# Fitting a minibinder to a bacterial DUF3467 protein

The surface covered by this binder ran from a short helix, through a loop bearing a tyrosine, to a pair of strands and the turn between them. It was largely hydrophobic, with charged residues at its edges, and belonged to a bacterial DUF3467 domain-containing protein.

Target sequence: MDQQRQDPAPGQVQIKADEKELMGLYSNLLMIHHNVEEFTLNFIYIFPNGTQGKLLGSMIVSPGHAKRIWRALGENIARYEAQFGTIKEAPEPAPAPNVGFVQ

The starting binder was a helical protein of 93 residues: NNEERFKLLKVFVKSIEDKEERKEILEKLEEKYEKGELDENKFEELSRLFRIYIHAKSQLEYMKEDPEPSEEFIKEKKEKIKEAIEKIKKVLQ

Backbone model:
């Protein structure tokens, strides 16, 4: 069996990723803030019984890209609901918006 | 395509902590792929099961930083880990 290597098609995007990044991080809270220049998306894991959590990652994007993210997420939620039914959200409120970060 | 999906599953296998289970599952995964026995349903099921495993394992790691860890929550995640591995082995048998 000869070894086949596929070259990328014209216009195709290639993304480098470390194996750790491909495994992903489980997040249960997103905190967003912005200024005129940028949006910050803080992905957090909030502990089940605590008032504390762990910042998993902070993504900083332009306002234009934040808008693209919002649209992409909405489109994907719509496809999910078309296939699997309406998403039922937990009734429990999110943590208070004034989350403080510590070292 | 199936080659990219296979490569991703091999990355997921590396998340298995037990060296002997990791080796066993990797060998069976490679065998099934080379024989063309990983159809669309099996690719989807394996990906789902590995994600369950990885997410539960991540939550257990996060719990090391929880000042008031819940024994019930920890037990629940350990059970999910065991169930996921068993189901992965069944898909690959």
């Amino acid at each position: 069996m000869d070894q086949q290597r596929q070259d990328p098609a014209p216009g195709q995007v290639q993304i480098k990723a470390d194996e750790k990044e491909l495994m992903g991080l489980y997040s249960n809270l997103l905190m967003i803030h912005h200024n005129v220049e940028e949006f910050t998306l803080n992905f957090i894991y909030i502990f089940p019984n605590g008032t504390q959590g762990k910042l998993l990652g902070s993504m900083i994007v332009s306002p234009g890209h934040a808008k693209r993210i919002w649209r992409a997420l909405g489109e994907n939620i719509a496809r999910y609901e078309a296939q699997f039914g309406t998403i039922k959200e937990a009734p429990e409120p999110a943590p208070a918006p004034n989350v403080g970060f510590v070292q | 395509n199936n080659e990219e999906r296979f490569k991703l599953l091999k990355v997921f296998v590396k998340s298995i902590e037990d060296k002997e289970e990791r080796k066993e599952i990797l060998e069976k995964l490679e065998e099934k792929y080379e024989k063309g026995e990983l159809d669309e349903n099996k690719f989807e099921e394996l990906s789902r099961l590995f994600r369950i495993y990885i997410h539960a394992k991540s939550q257990l790691e996060y719990m090391k930083e929880d000042p008031e860890p819940s024994e019930e929550f920890i037990k629940e995640k350990k059970e999910k880990i065991k169930e996921a591995i068993e189901k992965i082995k069944k898909v690959l048998q």

Every structure here was computed, and the effect of each mutation was inferred from those models rather than measured. Each trial mutated the best binder so far, the incumbent, and was compared with it.

## Trial 1

Phe12Leu, Gln59Met and Pro67His came first. Phe12 had grazed target Leu22 and Met23, Gln59 had rested on target Tyr26 and hydrogen-bonded to Tyr45, and Pro67 had met target Phe47 and Gln52. Together, the mutations presumably made the binder far inferior to the incumbent. No reliable pose emerged. Methionine lacks glutamine's hydrogen-bonding amide, one possible cause.

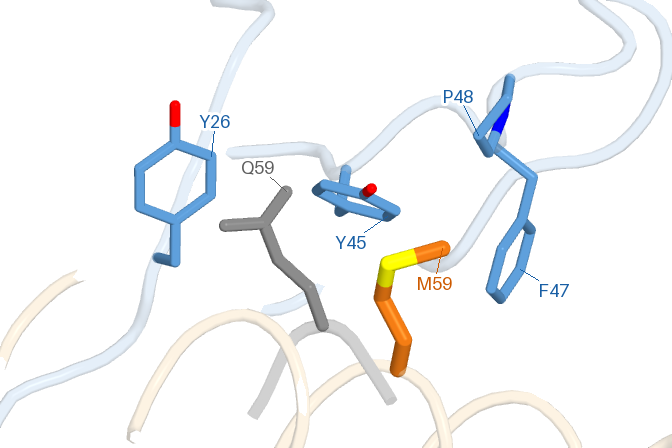
Gln59Met near target Tyr26, Tyr45, Phe47 and Pro48, with the old side chain gray, the new one orange and target residues blue. Here and below, any dashes link polar atoms that lie close in one sampled model; the text follows the consensus of the predictions, so the two can differ.

## Trial 2

Leu8Phe and Phe12Met altered residues beside target Leu22, Pro67Gln changed the loop against target Phe47, and Ser70Glu replaced a residue without steady contact. The set was classified as strongly affinity-reducing in the prediction. Its placement was uncertain, though losing proline's rigidity may have unsettled the loop.

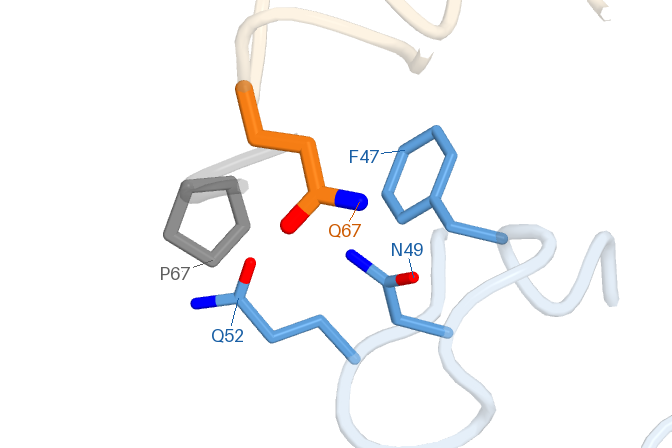
Pro67Gln near target Phe47, Asn49 and Gln52.

## Trial 3

Leu8Glu, Val11Ala, Arg51Glu and Gln59Met came together. Leu8 and Val11 had covered target Leu22, while Arg51 and Gln59 had hydrogen-bonded to the target's Met23 backbone and Tyr45, respectively. The predicted hold on the target loosened sharply. No convincing complex formed, perhaps because hydrophobic cover and polar partners disappeared at once.

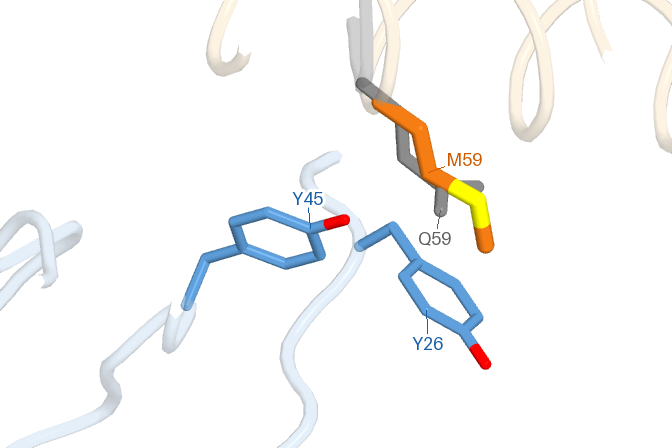
Gln59Met beside target Tyr26 and Tyr45.

## Trial 4

Ser15Met enlarged a first-helix residue lying against target Met23. For binding, it presumably left the design inferior to the incumbent. The pose became doubtful, suggesting that there was little room for a long side chain, even a hydrophobic one.

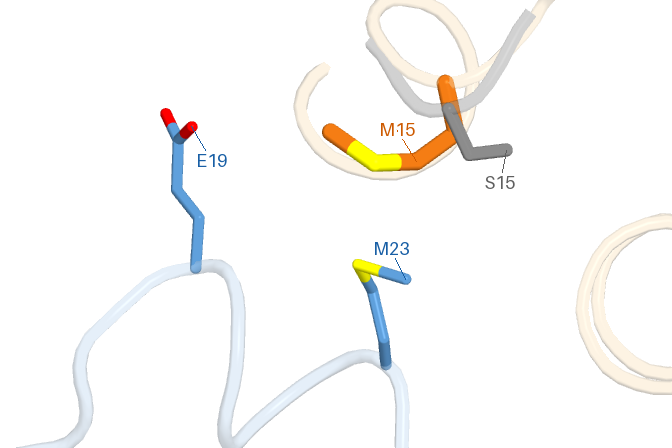
Ser15Met near target Glu19 and Met23.

## Trial 5

Val11Pro and Phe12Arg changed residues facing the target's helix. Gln59Leu and Tyr62Leu replaced side chains that had hydrogen-bonded to target Tyr45 and the Tyr26 backbone, respectively. The mutant was predicted to lose much of its affinity, and it had no dependable pose. Proline can disrupt a helix, and leucine side chains cannot hydrogen-bond.

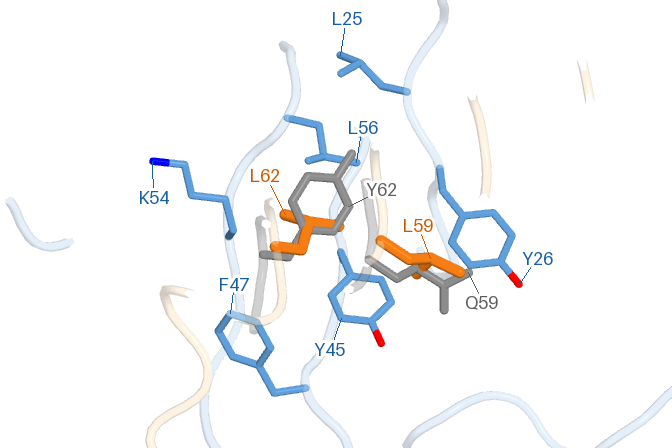
Tyr62Leu and Gln59Leu near target Tyr26, Tyr45 and Leu56.

## Trial 6

Val11Ile lengthened a residue nestled against target Glu19, Leu22 and Met23. The modelled hold was essentially unchanged, and the incumbent stayed. Ile11 kept steady contact only with Glu19, but a similar branched hydrophobe apparently served about as well.

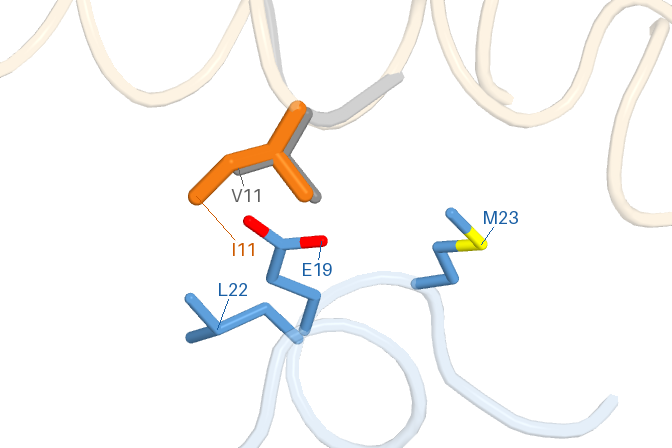
Val11Ile beside target Glu19, Leu22 and Met23.

## Trial 7

Glu31Ser changed a second-helix residue with no steady target contact. It presumably left binding on par with the incumbent, and was not kept. Ser31 also lay away from the interface, which probably explained the indifference.

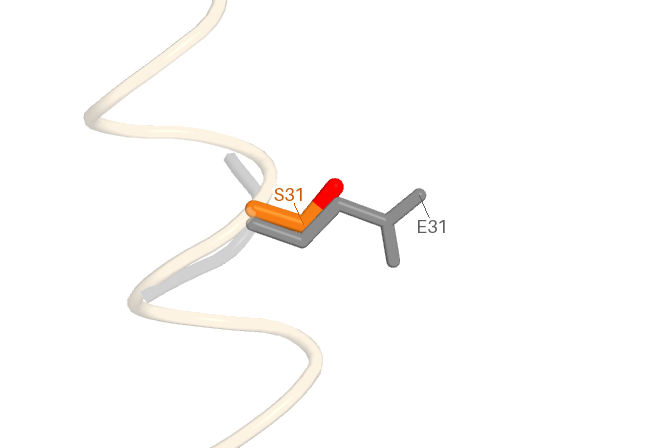
Glu31Ser, with no target residue close enough to draw.

## Trial 8

Val11Ala trimmed a contact with the target's helix, Gln59Arg replaced the partner of target Tyr26 and Tyr45, and Ala84Val changed a position outside the interface. The prediction classed the trio as strongly affinity-reducing. The binder could not be placed reliably; alanine may have covered too little, or arginine crowded the tyrosines.

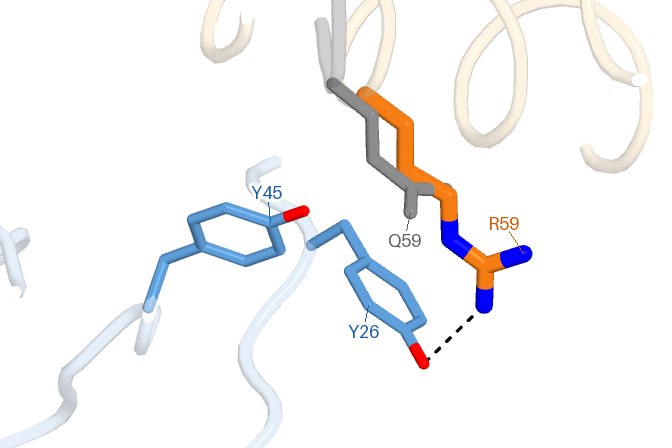
Gln59Arg beside target Tyr26 and Tyr45.

## Trial 9

Ile54Phe, Asp66Glu, Glu68Asp and Phe73Leu replaced residues that had touched target Met23, Phe47, Asn49 (faintly) and Pro48, respectively. The computed grip weakened greatly, leaving no trustworthy pose. Each swap preserved the general chemistry, so shape may have mattered at one or more of these sites.

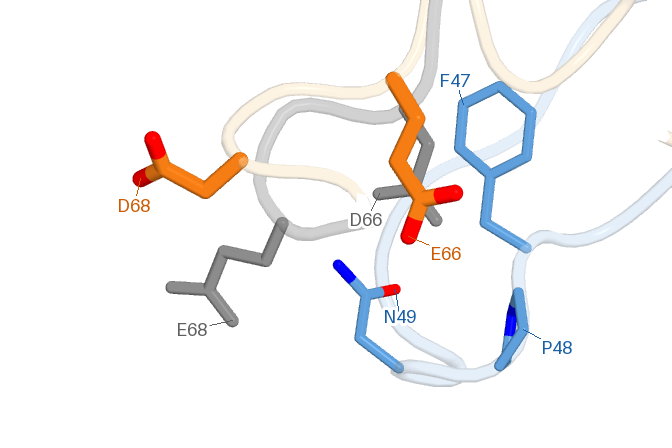
Asp66Glu and Glu68Asp near target Phe47, Pro48 and Asn49.

## Trial 10

Val11Lys put a positive charge where valine had met target Glu19, Leu22 and Met23. It presumably made the binder far inferior to the incumbent, and no clear pose survived. Despite the nearby glutamate, this position seemed to need a compact hydrophobe, as isoleucine's tolerance also suggested.

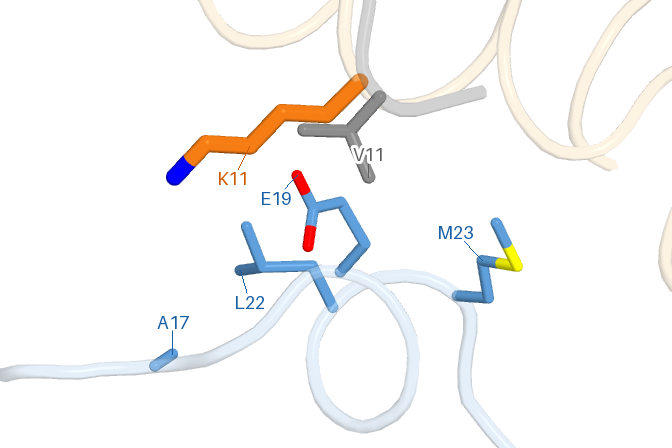
Val11Lys near target Glu19, Leu22 and Met23.

## Trial 11

Leu8Met, Arg51Leu, His55Lys and Tyr62Met were combined. Leu8 had touched target Leu22 and His55 target Tyr26, while Arg51 and Tyr62 had hydrogen-bonded to the target's backbone. The combination was predicted to be affinity-reducing. Its binding mode was unresolved, possibly because neither leucine nor methionine could supply those bonds.

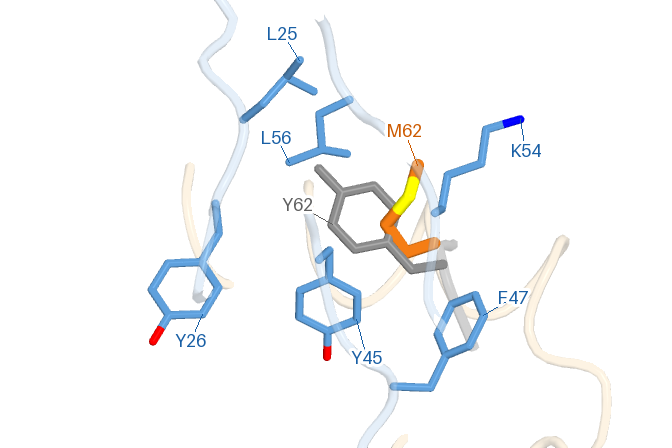
Tyr62Met near target Tyr26, Tyr45 and Leu56.

## Trial 12

Phe12Gln replaced a light contact with the target's helix. Asp66Glu, Pro67Asp and Glu68Asp rewrote the loop facing target Phe47, Gln52 and Asn49. The expected hold slackened severely. Without a credible pose the cause stayed open, though aspartate seemed a poor substitute for proline against an aromatic ring.

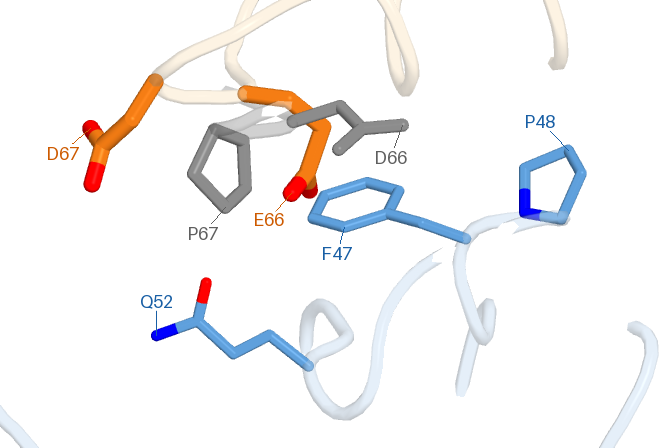
Asp66Glu and Pro67Asp near target Phe47, Pro48 and Gln52, with the variant laid onto the earlier design's pose.

## Trial 13

Ile54Lys, Glu65Val and Pro67Asp replaced a contact with target Met23, a salt bridge to target Lys54 and a contact with target Phe47, respectively. The binder presumably fell far below the incumbent in affinity. It found no settled position, plausibly because charges entered hydrophobic contacts while an ion pair vanished.

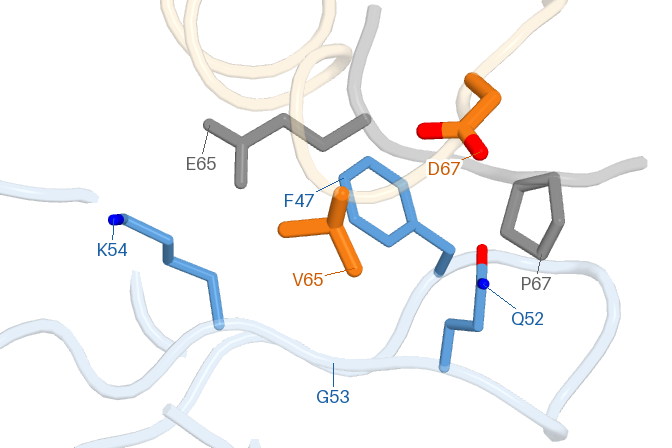
Glu65Val and Pro67Asp near target Phe47, Gln52 and Lys54.

## Trial 14

His55Asn changed a third-helix residue resting on target Tyr26. It was classified as affinity-enhancing in the prediction, and became the new incumbent. Asn55 still touched Tyr26. The smaller amide may have fitted more comfortably, but the contacts alone did not explain the gain.

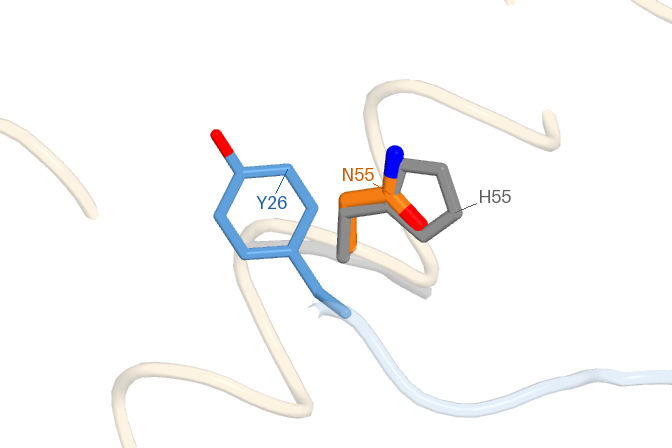
His55Asn beside target Tyr26.

## Trial 15

Lys14Tyr and Glu65Gln replaced the salt-bridge partners of target Glu19 and Lys54. Ser15Asp and Met63Asp put acids where the binder had touched target Met23 and Pro48. The predicted hold loosened drastically, with no firm pose. Lost ion pairs and charges against nonpolar surfaces were both plausible causes.

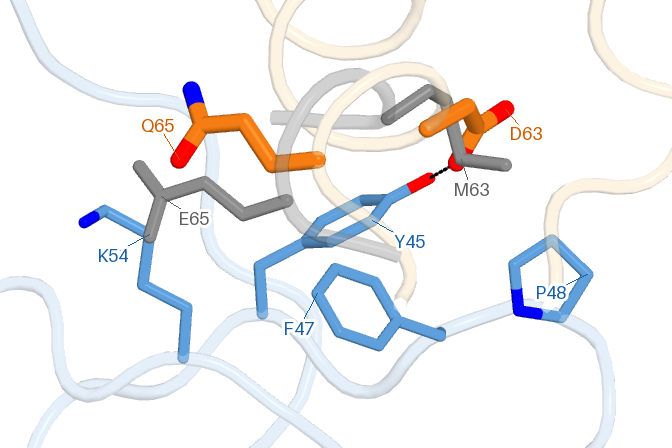
Met63Asp and Glu65Gln near target Tyr45, Pro48 and Lys54.

## Trial 16

Ser15Pro, Tyr62Asn, Asp66Asn and Pro67Ile came next. In the incumbent, Ser15 touched target Met23, Tyr62 spanned target Tyr26, Tyr45 and Leu56, Asp66 met target Phe47, and Pro67 met target Gln52. The mutations presumably made binding far inferior.

Pro15 and Asn66 kept their partners, and Ile67 shifted to Phe47. Asn62 still hydrogen-bonded to the Tyr26 backbone but lost Leu56, while binder Glu65 stopped packing against target Lys54. New contacts elsewhere evidently did not compensate, perhaps because the strands were less well covered or proline strained the first helix.

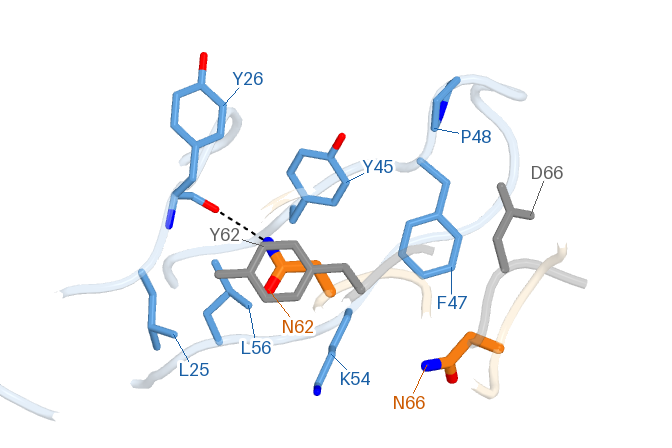
Tyr62Asn and Asp66Asn near target Tyr26, Tyr45, Phe47 and Leu56.

## Trial 17

Ser58His, Met63Trp, Glu65Tyr and Glu68Tyr introduced aromatic rings. Ser58 and Glu68 had brushed target Gly24 and Asn49, Met63 had touched target Pro48, and Glu65 had paired with target Lys54. The computed verdict was strongly affinity-reducing.

His58 only skimmed target Leu25 and Tyr26, while Trp63 and Tyr68 made no steady contact. Tyr65 lay against target Phe47 and Lys54 without a salt bridge. The added bulk apparently failed to repay the lost interactions.

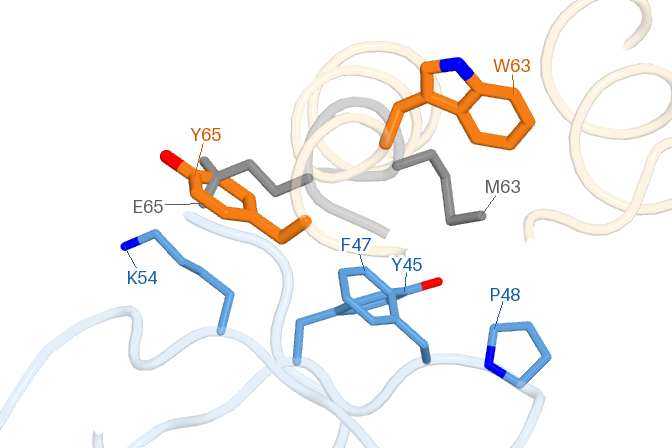
Glu65Tyr and Met63Trp near target Phe47, Pro48 and Lys54.

## Trial 18

Glu4Ala and Ser47Tyr changed residues without steady contacts. Phe12Tyr and Ser58Arg replaced ones that had just reached target Met23 and Gly24, respectively. The modelled hold tightened, and all four mutations joined the incumbent.

Tyr12 now rested on Met23, and Arg58 hydrogen-bonded to the Gly24 backbone while leaning on target Leu25. Binder Ala4 and Tyr47 remained uninvolved. Firming up marginal contacts probably helped, although no mutation was tested alone.

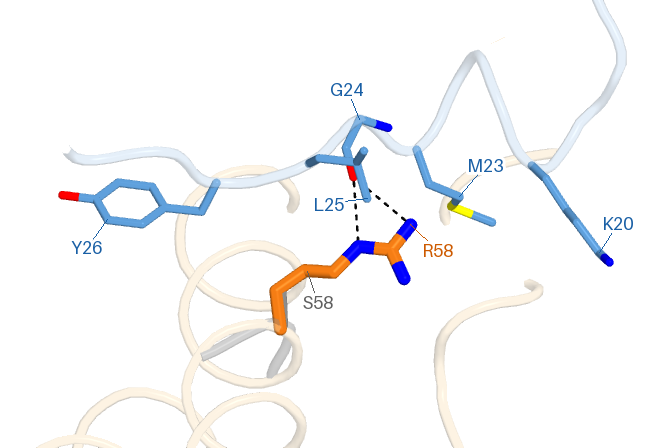
Ser58Arg near target Met23, Gly24, Leu25 and Tyr26.

## Trial 19

Lys57Leu, Arg58Gln and Met63Leu were made together. Lys57 had no steady contact, Arg58 engaged target Gly24 and Leu25, and Met63 now only grazed target Tyr45. The trio presumably made the binder superior to the incumbent, and was kept.

Gln58 hydrogen-bonded to the target backbone at both Gly24 and Tyr26, a suitable job for an amide that can donate and accept. Leu63 settled against target Tyr45 and Pro48, while Leu57 stayed out of contact. Either new interaction could have contributed.

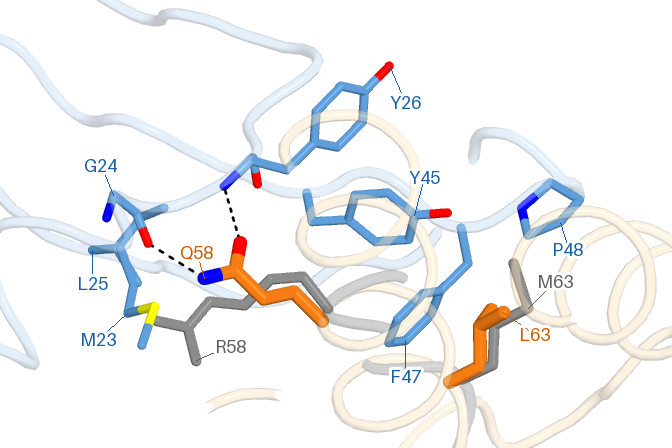
Arg58Gln and Met63Leu near target Gly24, Tyr26, Tyr45 and Pro48.

## What this target wants

The best design came from trial 19 and carried Glu4Ala, Phe12Tyr, Ser47Tyr, His55Asn, Lys57Leu, Ser58Gln and Met63Leu. It was predicted to bind far better than the start, with a confidently modelled interface.

Final sequence: NNEARFKLLKVYVKSIEDKEERKEILEKLEEKYEKGELDENKFEELYRLFRIYINALQQLEYLKEDPEPSEEFIKEKKEKIKEAIEKIKKVLQ

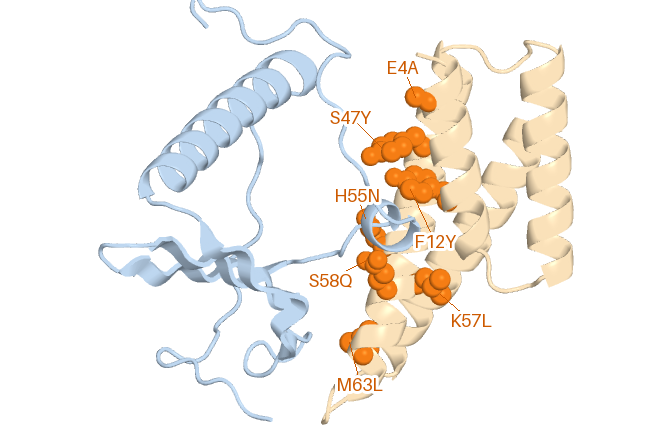
The final complex, with the target pale blue, the binder pale orange and side chains that differ from the start as orange spheres.

The predictions favored hydrophobic cover for target Leu22 and Met23, supplied by binder Leu8, Val11, Tyr12 and Ile54, with a small serine at 15. Along the target's Met23 to Tyr26 backbone, they favored hydrogen-bonding side chains: binder Arg51, Gln58 and Tyr62. Binder Asn55 and Gln59 placed amides against target Tyr26, with Gln59 also bonding to Tyr45.

Around target Phe47 and Pro48, the favored design offered Leu63, Phe73 and a loop bearing Asp66 and Pro67. Salt bridges flanked the interface, from binder Lys14 to target Glu19 and from binder Glu65 to target Lys54.

The clearest things to avoid were lysine at binder position 11 and methionine at 15, each tested alone. Less certainly, because those mutations came in groups, the predictions also disfavored replacing Gln59, Tyr62 or Pro67, breaking the salt bridges, and putting charges on hydrophobic contacts.